Client: The site I want to cover on this target poses a mixed problem. Its middle is a greasy patch on a strand surface, which rewards close-fitting nonpolar side chains. Around that patch lie charged groups and stretches of exposed backbone, which lose their hydrogen bonds to water when a binder covers them and need replacements. The target is a GIY-YIG nuclease family protein from Halorubrum, and the binder is a small helical protein of 93 residues.

Target sequence: MSEVVYAIGISHLEYSGLKIMDIKIGKSTNIDNTLRQYSRGNRDIELLDMWTPNPDKNLSTAERGVHEVAEKYAYDKQSEKFVFLQGAYQDFAETVNILLRLCASRLS

Starting binder sequence: SEEEIKKYVEEGKELAKKIIKEYEEEGKTESILEYLLSQLLREVLKKKKELKKKGMEEEFEKYVEALISYLEEEEPEIGEKARGLVEAFVLRQ

Predicted complex (target, then binder):
């Protein structure tokens, strides 16, 4: 079982070539089970990114760091939902990769 | 009420002004445009949730109209995109 902080797209919408990304950011100790749970109710889910904590950081600390970088995109704190246009998401993910020094990976 | 409508109309205009100012200050790049449109969607979604809880759906509609109309008049590139995105993502929910 690998510990990851994940970002999933939970809906897809486009307007005139602009992609709106409705994003959930969470943590998991079993990403396959987590994705299976999301897929039961939503055929449009997409795993966008995963970040593995470095050995000297715990999973909750890593998730909190990612949420702090994403905070200005948060539209529903209780459900951990964020809204980005695609370019803004790409900038956010690159910021996480650079500033938080997490091991970025994409399982697919 | 008429006073609440006036308040939220002004809030919509103020958000539009802030967005235009940041767009100008950051050099009107494609990157800042997508960031600002993301922020616009975020703020509209938060306002929708807030005002729906208070039973103030008319005030929400006036807020959105003021925000988007001001953008369309003062910065059409942003305003056109903002209207389409809000209609597709926020108002269809």
């Amino acid at each position: 079982m690998s510990e990851v902080v994940y970002a999933i797209g939970i809906s897809h919408l486009e307007y005139s070539g602009l992609k709106i990304m409705d994003i959930k950011i969470g943590k998991s100790t079993n990403i396959d089970n987590t994705l299976r749970q999301y897929s039961r109710g939503n055929r449009d889910i997409e795993l966008l990114d995963m970040w593995t904590p470095n050995p000297d950081k715990n999973l909750s600390t890593a998730e909190r760091g990612v949420h702090e970088v994403a905070e200005k995109y948060a539209y529903d704190k209780q459900s951990e939902k964020f809204v980005f246009l695609q370019g803004a998401y790409q900038d956010f993910a690159e910021t996480v990769n650079i500033l938080l020094r997490l091991c970025a990976s994409r399982l697919s | 009420s008429e006073e609440e409508i006036k308040k939220y109309v002004e809030e919509g205009k103020e958000l539009a002004k802030k967005i235009i100012k940041e767009y100008e200050e950051e050099g009107k790049t494609e990157s800042i445009l997508e960031y600002l449109l993301s922020q616009l969607l975020r703020e509209v979604l938060k306002k929708k949730k807030e005002l729906k809880k208070k039973g103030m759906e008319e005030e929400f509609e006036k807020y959105v109209e003021a925000l988007i109309s001001y953008l369309e008049e003062e910065e059409p590139e942003i305003g056109e995109k903002a209207r389409g995105l809000v209609e597709a993502f926020v108002l269809r929910q």

Consultant: One caution applies throughout. The structures are computed, and so is every verdict on binding, which is judged from how the predicted interfaces look; nothing here is measured. I call the best design so far the parent, and each trial is compared with it. Two binder helices do the work, helix 2 and helix 4.

Client: Trial 1 makes two swaps, L41Q in helix 2 and F89L in helix 4. Any binding benefit from the pair?

Consultant: None predicted. It's a large liability, and the parent stays as it is. In the parent, binder Leu41 rests on the target's Ile20 and Val83, while Phe89 covers Leu13, Ile20, Asp22 and Val83. With both swaps the model settles on no reliable pose, so the new contacts can't be read. A polar glutamine probably suits the greasy patch poorly, but the pair can't show which swap does the harm.

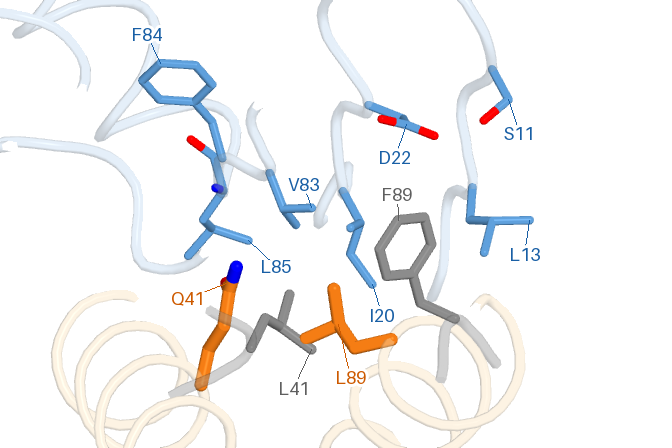
L41Q and F89L on the binder, old side chains gray and new ones orange, near the target's Leu13, Ile20 and Val83 in blue. These views use one predicted model apiece and draw its polar contacts as dashes; the description keeps to bonds found in a majority of the models.

Client: Trial 2 is R42L, in helix 2. How does this variant stack up against the parent on binding?

Consultant: Far behind it, by prediction, so Arg42 stays. Its side chain hydrogen-bonds to the backbone of the target's Glu71, Lys72 and Ala74, and lies against Lys72, Tyr73, Ala74 and Tyr75. The leucine variant gives no dependable pose. The likely reason is that leucine can't form hydrogen bonds through its side chain, which leaves that backbone unsatisfied.

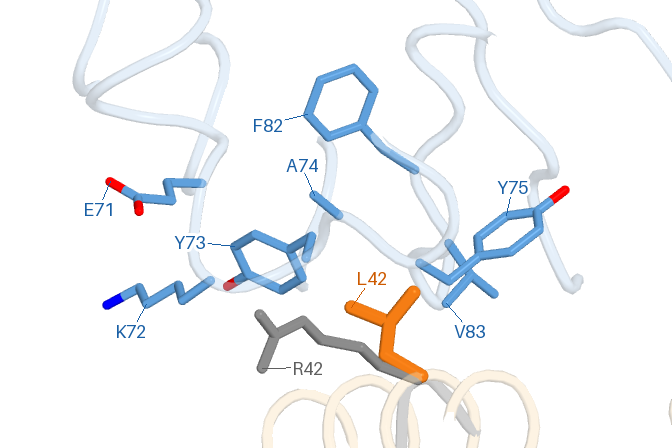
R42L laid onto the earlier design's pose, beside the target's Lys72, Tyr73, Ala74 and Tyr75.

Client: Trial 3 is S38T, also in helix 2. True or false: it would cost the binder some of its binding to the target.

Consultant: True; a large loss is predicted, and the parent is unchanged. Ser38 touches the target's Tyr73 and Phe84, and its side chain hydrogen-bonds to the backbone of the target's Leu85. Threonine keeps the hydroxyl but adds a methyl group, and the pose becomes unreliable. Perhaps there is little room here for even that small addition.

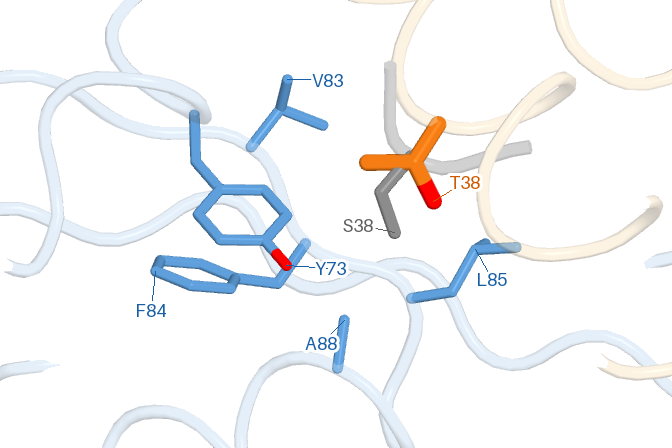
S38T beside the target's Tyr73, Phe84 and Leu85.

Client: Trial 4 puts two tyrosines into helix 2, E34Y and S38Y. What would you expect if both were applied to the binder and then tested against the target?

Consultant: Expect much weaker binding, going by the prediction; neither swap is kept. The parent's Glu34 touches the target's Leu85 and hydrogen-bonds through its side chain to the backbone of Gly87. Ser38 makes the contacts just described. With both tyrosines in place, no trustworthy pose emerges. Two bulky rings probably crowd the helix against the target, though their effects can't be separated.

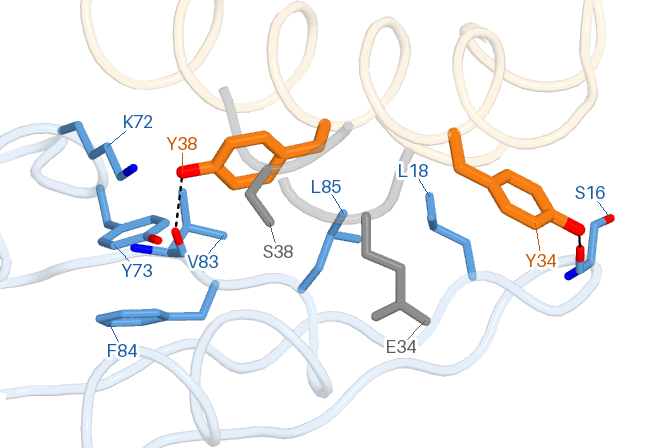
E34Y and S38Y near the target's Leu18, Tyr73, Phe84 and Leu85.

Client: Trial 5 is S38I. Any binding benefit from it?

Consultant: None predicted. It's a serious liability, and Ser38 remains. This time the pose can be read. Ile38 reaches the target's Ile20 and Leu85, but the contacts with Tyr73 and Phe84 go, as does the hydrogen bond to the Leu85 backbone. Neighbors change too: Ser31 loses its hydrogen bond to Asp91, and Glu34 exchanges Leu85 and the Gly87 backbone for Leu18. Lys49 gains contact with Asp76 and a hydrogen bond to Gln78, which evidently doesn't compensate. The larger, nonpolar side chain seems to buy greasy contact at the cost of polar bonds.

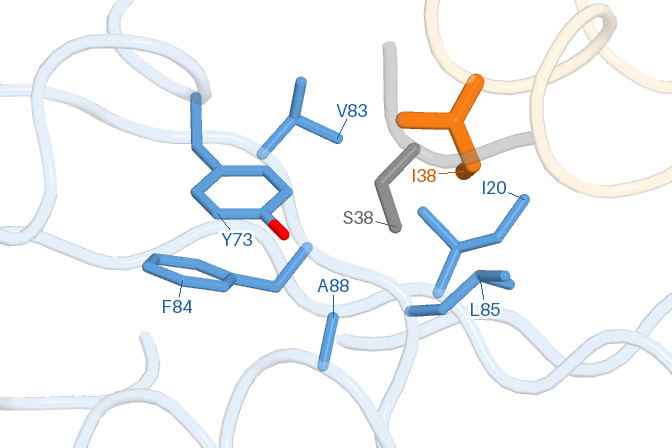
S38I beside the target's Ile20, Tyr73, Phe84 and Leu85.

Client: Trial 6 combines E34T in helix 2 with L85M in helix 4. How does this variant stack up against the parent on binding?

Consultant: Behind it, by a plain predicted margin, so both original residues stay. Thr34 still touches the target's Leu85 but loses Glu34's hydrogen bond to the Gly87 backbone. Binder Leu85 covers the target's Tyr15, Leu18, Ile20 and Leu85; Met85 keeps all of these except Leu18. Threonine's shorter side chain may explain the missing hydrogen bond, but how the loss divides between the swaps is unknown.

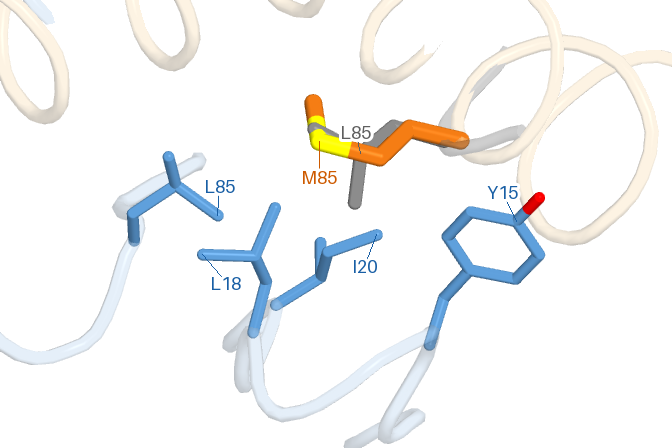
L85M on the binder, near the target's Tyr15, Leu18, Ile20 and Leu85.

Client: Trial 7 changes two helix 4 positions, E80R and F89W. True or false: the pair would cost the binder some of its binding to the target.

Consultant: True; binding is predicted to drop, plainly though not drastically, and the parent stands. Glu80 only grazes the target's Tyr15, and Arg80 finds no lasting partner. Trp89 spreads over Ser11, His12, Leu13, Ile20 and Asp22 but gives up Val83, while Ser38 loses Phe84. The wider ring of tryptophan may fit less neatly despite touching more residues. Still, the swaps come together, so that remains a guess.

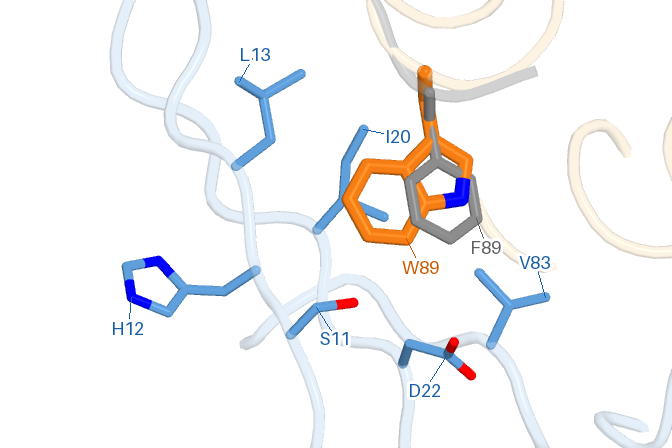
F89W near the target's Ser11, His12, Leu13, Ile20, Asp22 and Val83.

Client: Trial 8 pairs Q39G in helix 2 with G84Y in helix 4. What would you expect if both were applied and then tested against the target?

Consultant: Expect much weaker binding, according to the model; the parent is kept. Gln39's side chain hydrogen-bonds to the backbone of the target's Lys72, and Gly84 lies just within reach of Tyr15. The double variant yields no pose worth reading. Glycine has no side chain to replace the glutamine's bond, and it tends to loosen helices, but the added tyrosine could be equally to blame.

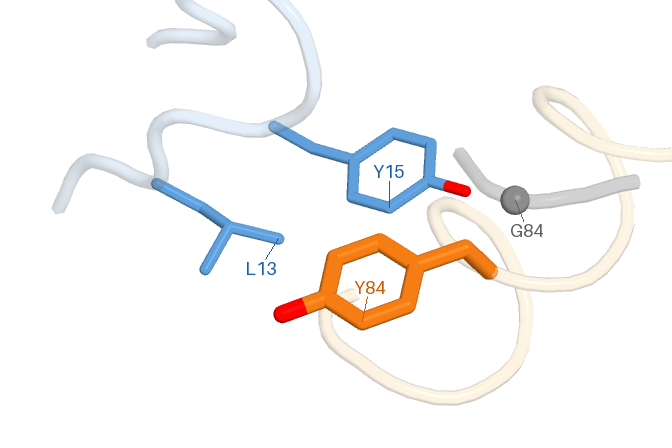
G84Y near the target's Leu13 and Tyr15.

Client: Trial 9 is S31N, in helix 2. Any binding benefit from it?

Consultant: No predicted benefit, no harm. The parent is retained, serine included. Ser31 hydrogen-bonds to the target's Asp91, while Asn31 merely brushes it. That bond therefore seems to contribute little, perhaps because both side chains are small, polar and uncharged and leave the rest of the interface alone.

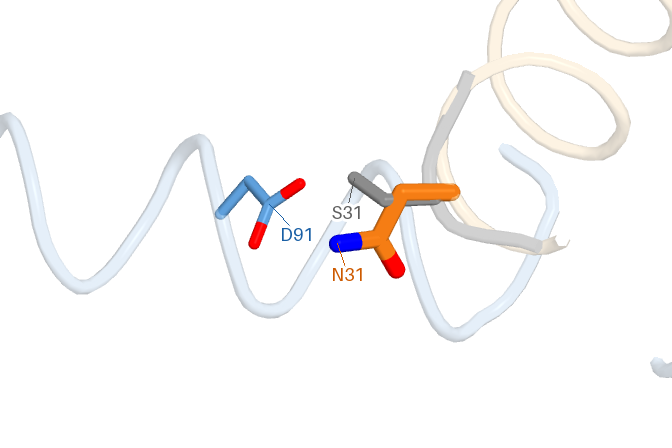
S31N beside the target's Asp91.

Client: Trial 10 is F89M, in helix 4. How does this variant stack up against the parent on binding?

Consultant: Ahead of it, by a plain predicted margin. F89M is carried forward, and this variant becomes the parent. Met89 keeps Phe89's contacts with the target's Leu13, Ile20 and Asp22 and lets go of Val83. Elsewhere, Glu80 now touches Tyr15 and hydrogen-bonds to it. A plausible reason is that methionine is greasy but slimmer and more flexible than a phenyl ring, so it can fit the patch more easily.

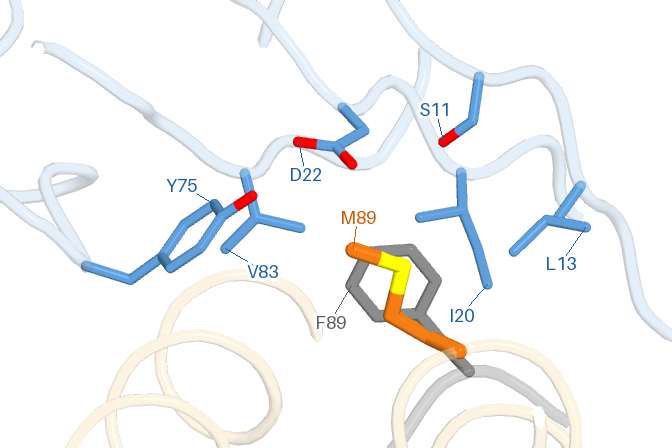
F89M near the target's Leu13, Ile20, Asp22 and Val83.

Client: Trial 11 starts from that new parent and makes Q39S in helix 2 and M89D in helix 4. True or false: the pair would cost the binder some of its binding to the target.

Consultant: True; a heavy loss is predicted, and Gln39 and Met89 both stay. Gln39 holds the Lys72 backbone, and Met89 covers Leu13, Ile20 and Asp22. With the swaps, the predicted pose can't be trusted. Aspartate would bring a negative charge to a greasy patch and close to the target's own Asp22, a likely source of trouble, although the shorter Ser39 may also contribute.

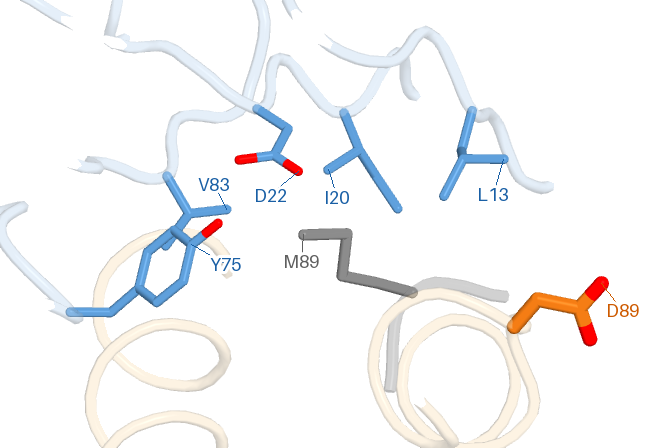
M89D laid onto the earlier design's pose, near the target's Leu13, Ile20 and Asp22.

Client: Trial 12 is K54L, toward the end of helix 2. What would you expect if it were applied to the binder and then tested against the target?

Consultant: Expect roughly unchanged binding, on the model's evidence; the parent keeps its lysine. Neither Lys54 nor Leu54 has a lasting contact with the target. Trading a charged side chain for a greasy one probably matters little where the target is out of reach.

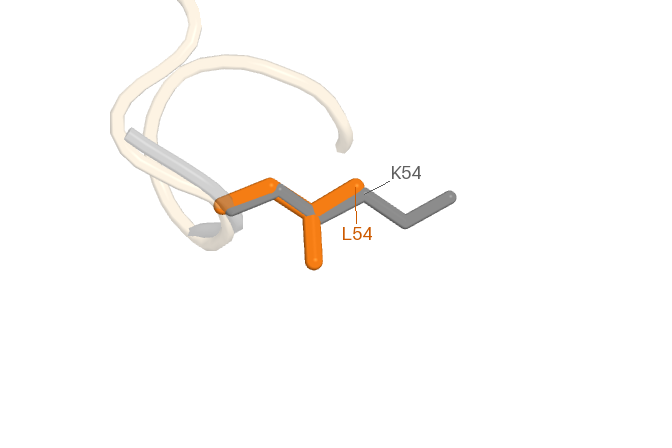
K54L on the binder, with no target residue close enough to be drawn.

Client: Trial 13 joins L45F in helix 2 to E80V in helix 4. Any binding benefit from the pair?

Consultant: None predicted. It's a large liability, and neither swap is adopted. Phe45 still touches the target's Tyr75 and Val83, as Leu45 does. Val80 loses Glu80's contact and hydrogen bond with Tyr15. Ser38 also loses Phe84, and Met89 loses Asp22, while Arg92 gains a hydrogen bond to Ser11. The bulkier phenylalanine may disturb its surroundings, but the contacts don't settle which swap matters more.

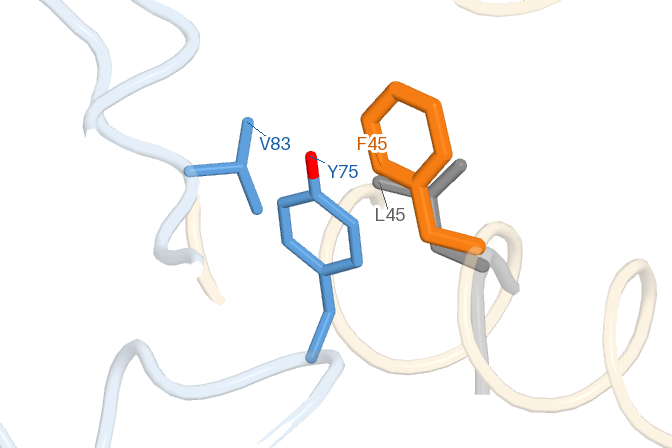
L45F beside the target's Tyr75 and Val83.

Client: Trial 14 returns to S38I, now with R92K in the loop after helix 4. How does this variant stack up against the parent on binding?

Consultant: Far behind it, by prediction, so the parent holds. Ile38 touches the target's Ile20, Val83 and Leu85 but again gives up Tyr73, Phe84 and the bond to the Leu85 backbone. Glu34 loses the Gly87 backbone and gains Leu18, Tyr35 loses Tyr73, and Leu37 loses Leu85; Lys49 gains contact with Asp76. Residue 92 has no steady contact before or after. The result echoes S38I alone, so isoleucine's bulk and lack of polarity are the likelier problem.

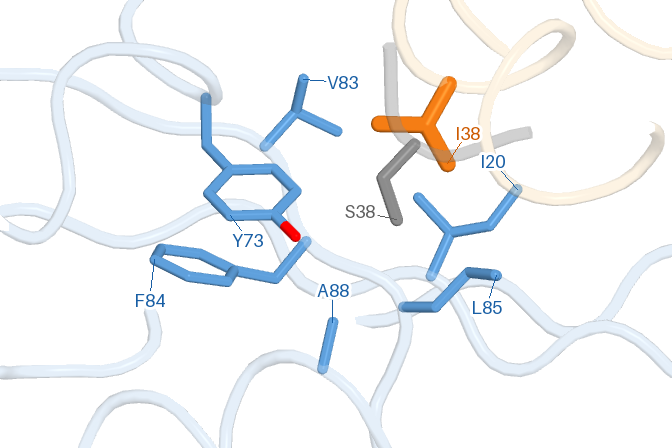
S38I beside the target's Ile20, Tyr73, Val83, Phe84 and Leu85.

Client: Trial 15 is R42D, in helix 2. True or false: it would cost the binder some of its binding to the target.

Consultant: True; the predicted loss is large, and Arg42 stays. In this parent its side chain hydrogen-bonds to the backbone of the target's Lys72 and Ala74 and lies along Lys72, Tyr73, Ala74 and Tyr75. Asp42 leaves no reliable pose. Aspartate is shorter and reverses the charge, so it probably can't take over arginine's role.

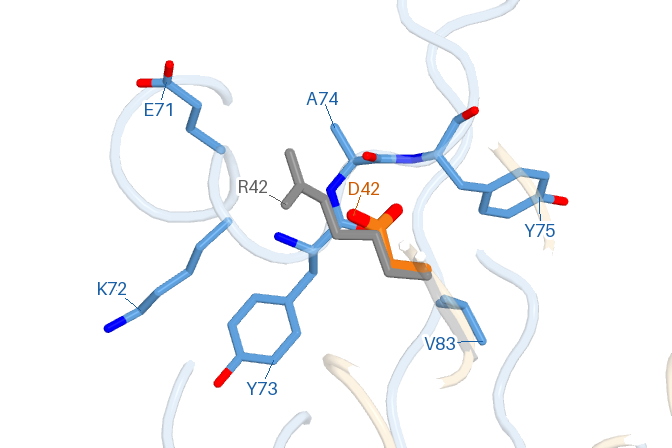
R42D laid onto the earlier design's pose, beside the target's Lys72, Tyr73, Ala74 and Tyr75.

Client: Trial 16 is S38L. What would you expect if it were applied to the binder and then tested against the target?

Consultant: Expect much weaker binding, if the prediction holds; the parent still has Ser38. The serine's contacts with Tyr73 and Phe84, and its bond to the Leu85 backbone, have no readable replacement, because the pose is unreliable. Leucine is larger and can't hydrogen-bond through its side chain, which fits the pattern at this position.

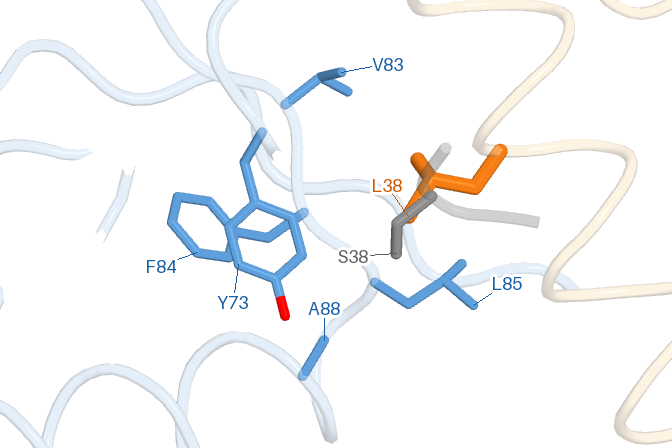
S38L beside the target's Tyr73, Phe84 and Leu85.

Client: Trial 17 makes two helix 2 swaps, L40V and R42K. Any binding benefit from the pair?

Consultant: Yes, a plain predicted benefit, and both swaps are carried forward into a new parent. Lys42 keeps a hydrogen bond to the Lys72 backbone and contact with Tyr73, Ala74 and Tyr75, while dropping the bond to the Ala74 backbone. Residue 40 has no steady target contact either way. Lys49 now also rests against Asp76, but Glu80 loses Tyr15 altogether. Lysine preserves the positive charge, which may be why it is tolerated; the contacts don't explain the gain itself, nor which swap earns it.

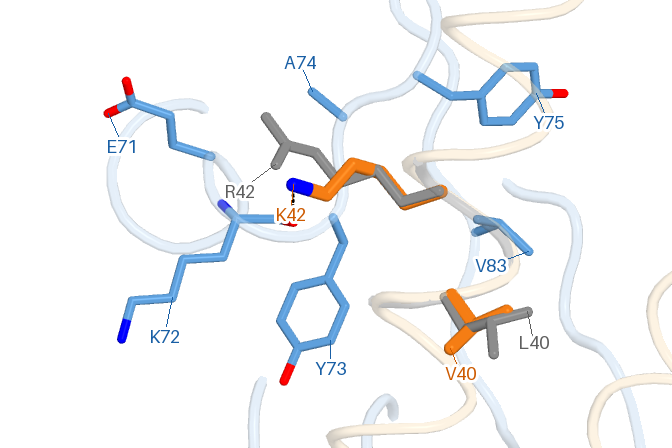
L40V and R42K near the target's Lys72, Tyr73, Ala74 and Tyr75.

Client: So where does the parent end up?

Consultant: This is the best design overall. It carries F89M, L40V and R42K, and it is predicted to bind far better than the starting design, through an interface the model is confident about.

Final binder sequence: SEEEIKKYVEEGKELAKKIIKEYEEEGKTESILEYLLSQVLKEVLKKKKELKKKGMEEEFEKYVEALISYLEEEEPEIGEKARGLVEAMVLRQ

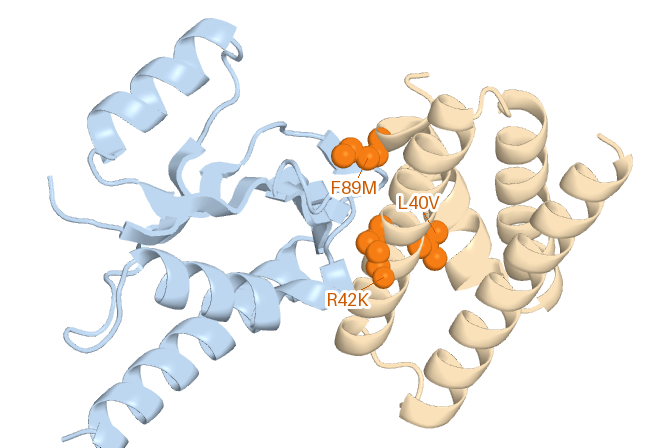
The whole final complex, target pale blue and binder pale orange, with the side chains that differ from the start as orange spheres.

Client: What does this target want from a binder?

Consultant: The predictions favor a greasy core with polar side chains around it. At the core, binder Leu41, Leu45 and Leu85 cover the target's Ile20, Val83, Tyr15, Leu18 and Leu85. Keeping them leucine is the cautious choice, since every variant that changes one does worse, though always alongside another swap. Position 89 favors methionine over phenylalanine, a comparison made cleanly. Leucine, tryptophan and aspartate there all appear in losing pairs, so the case against each is less certain.

Position 38 gives the firmest warning: keep serine. Threonine, isoleucine and leucine each fail badly alone, and tyrosine fails in a pair, so a small side chain that can bond to the Leu85 backbone looks best. Position 42 wants a long, positively charged side chain that reaches the Lys72 backbone; leucine and aspartate are strongly disfavored, while lysine does well alongside L40V. Glu34 and Gln39 also bond to target backbone and are worth keeping, though their swaps are never tested alone. Lys49 suits the target's Asp76 by charge, but no trial changes it.

Some contacts appear to matter less. The bond from Ser31 to Asp91 can fade without predicted harm, and Glu80's hold on Tyr15 disappears in the best design. Above all, avoid buying extra greasy contact by giving up a backbone hydrogen bond, as isoleucine does at position 38.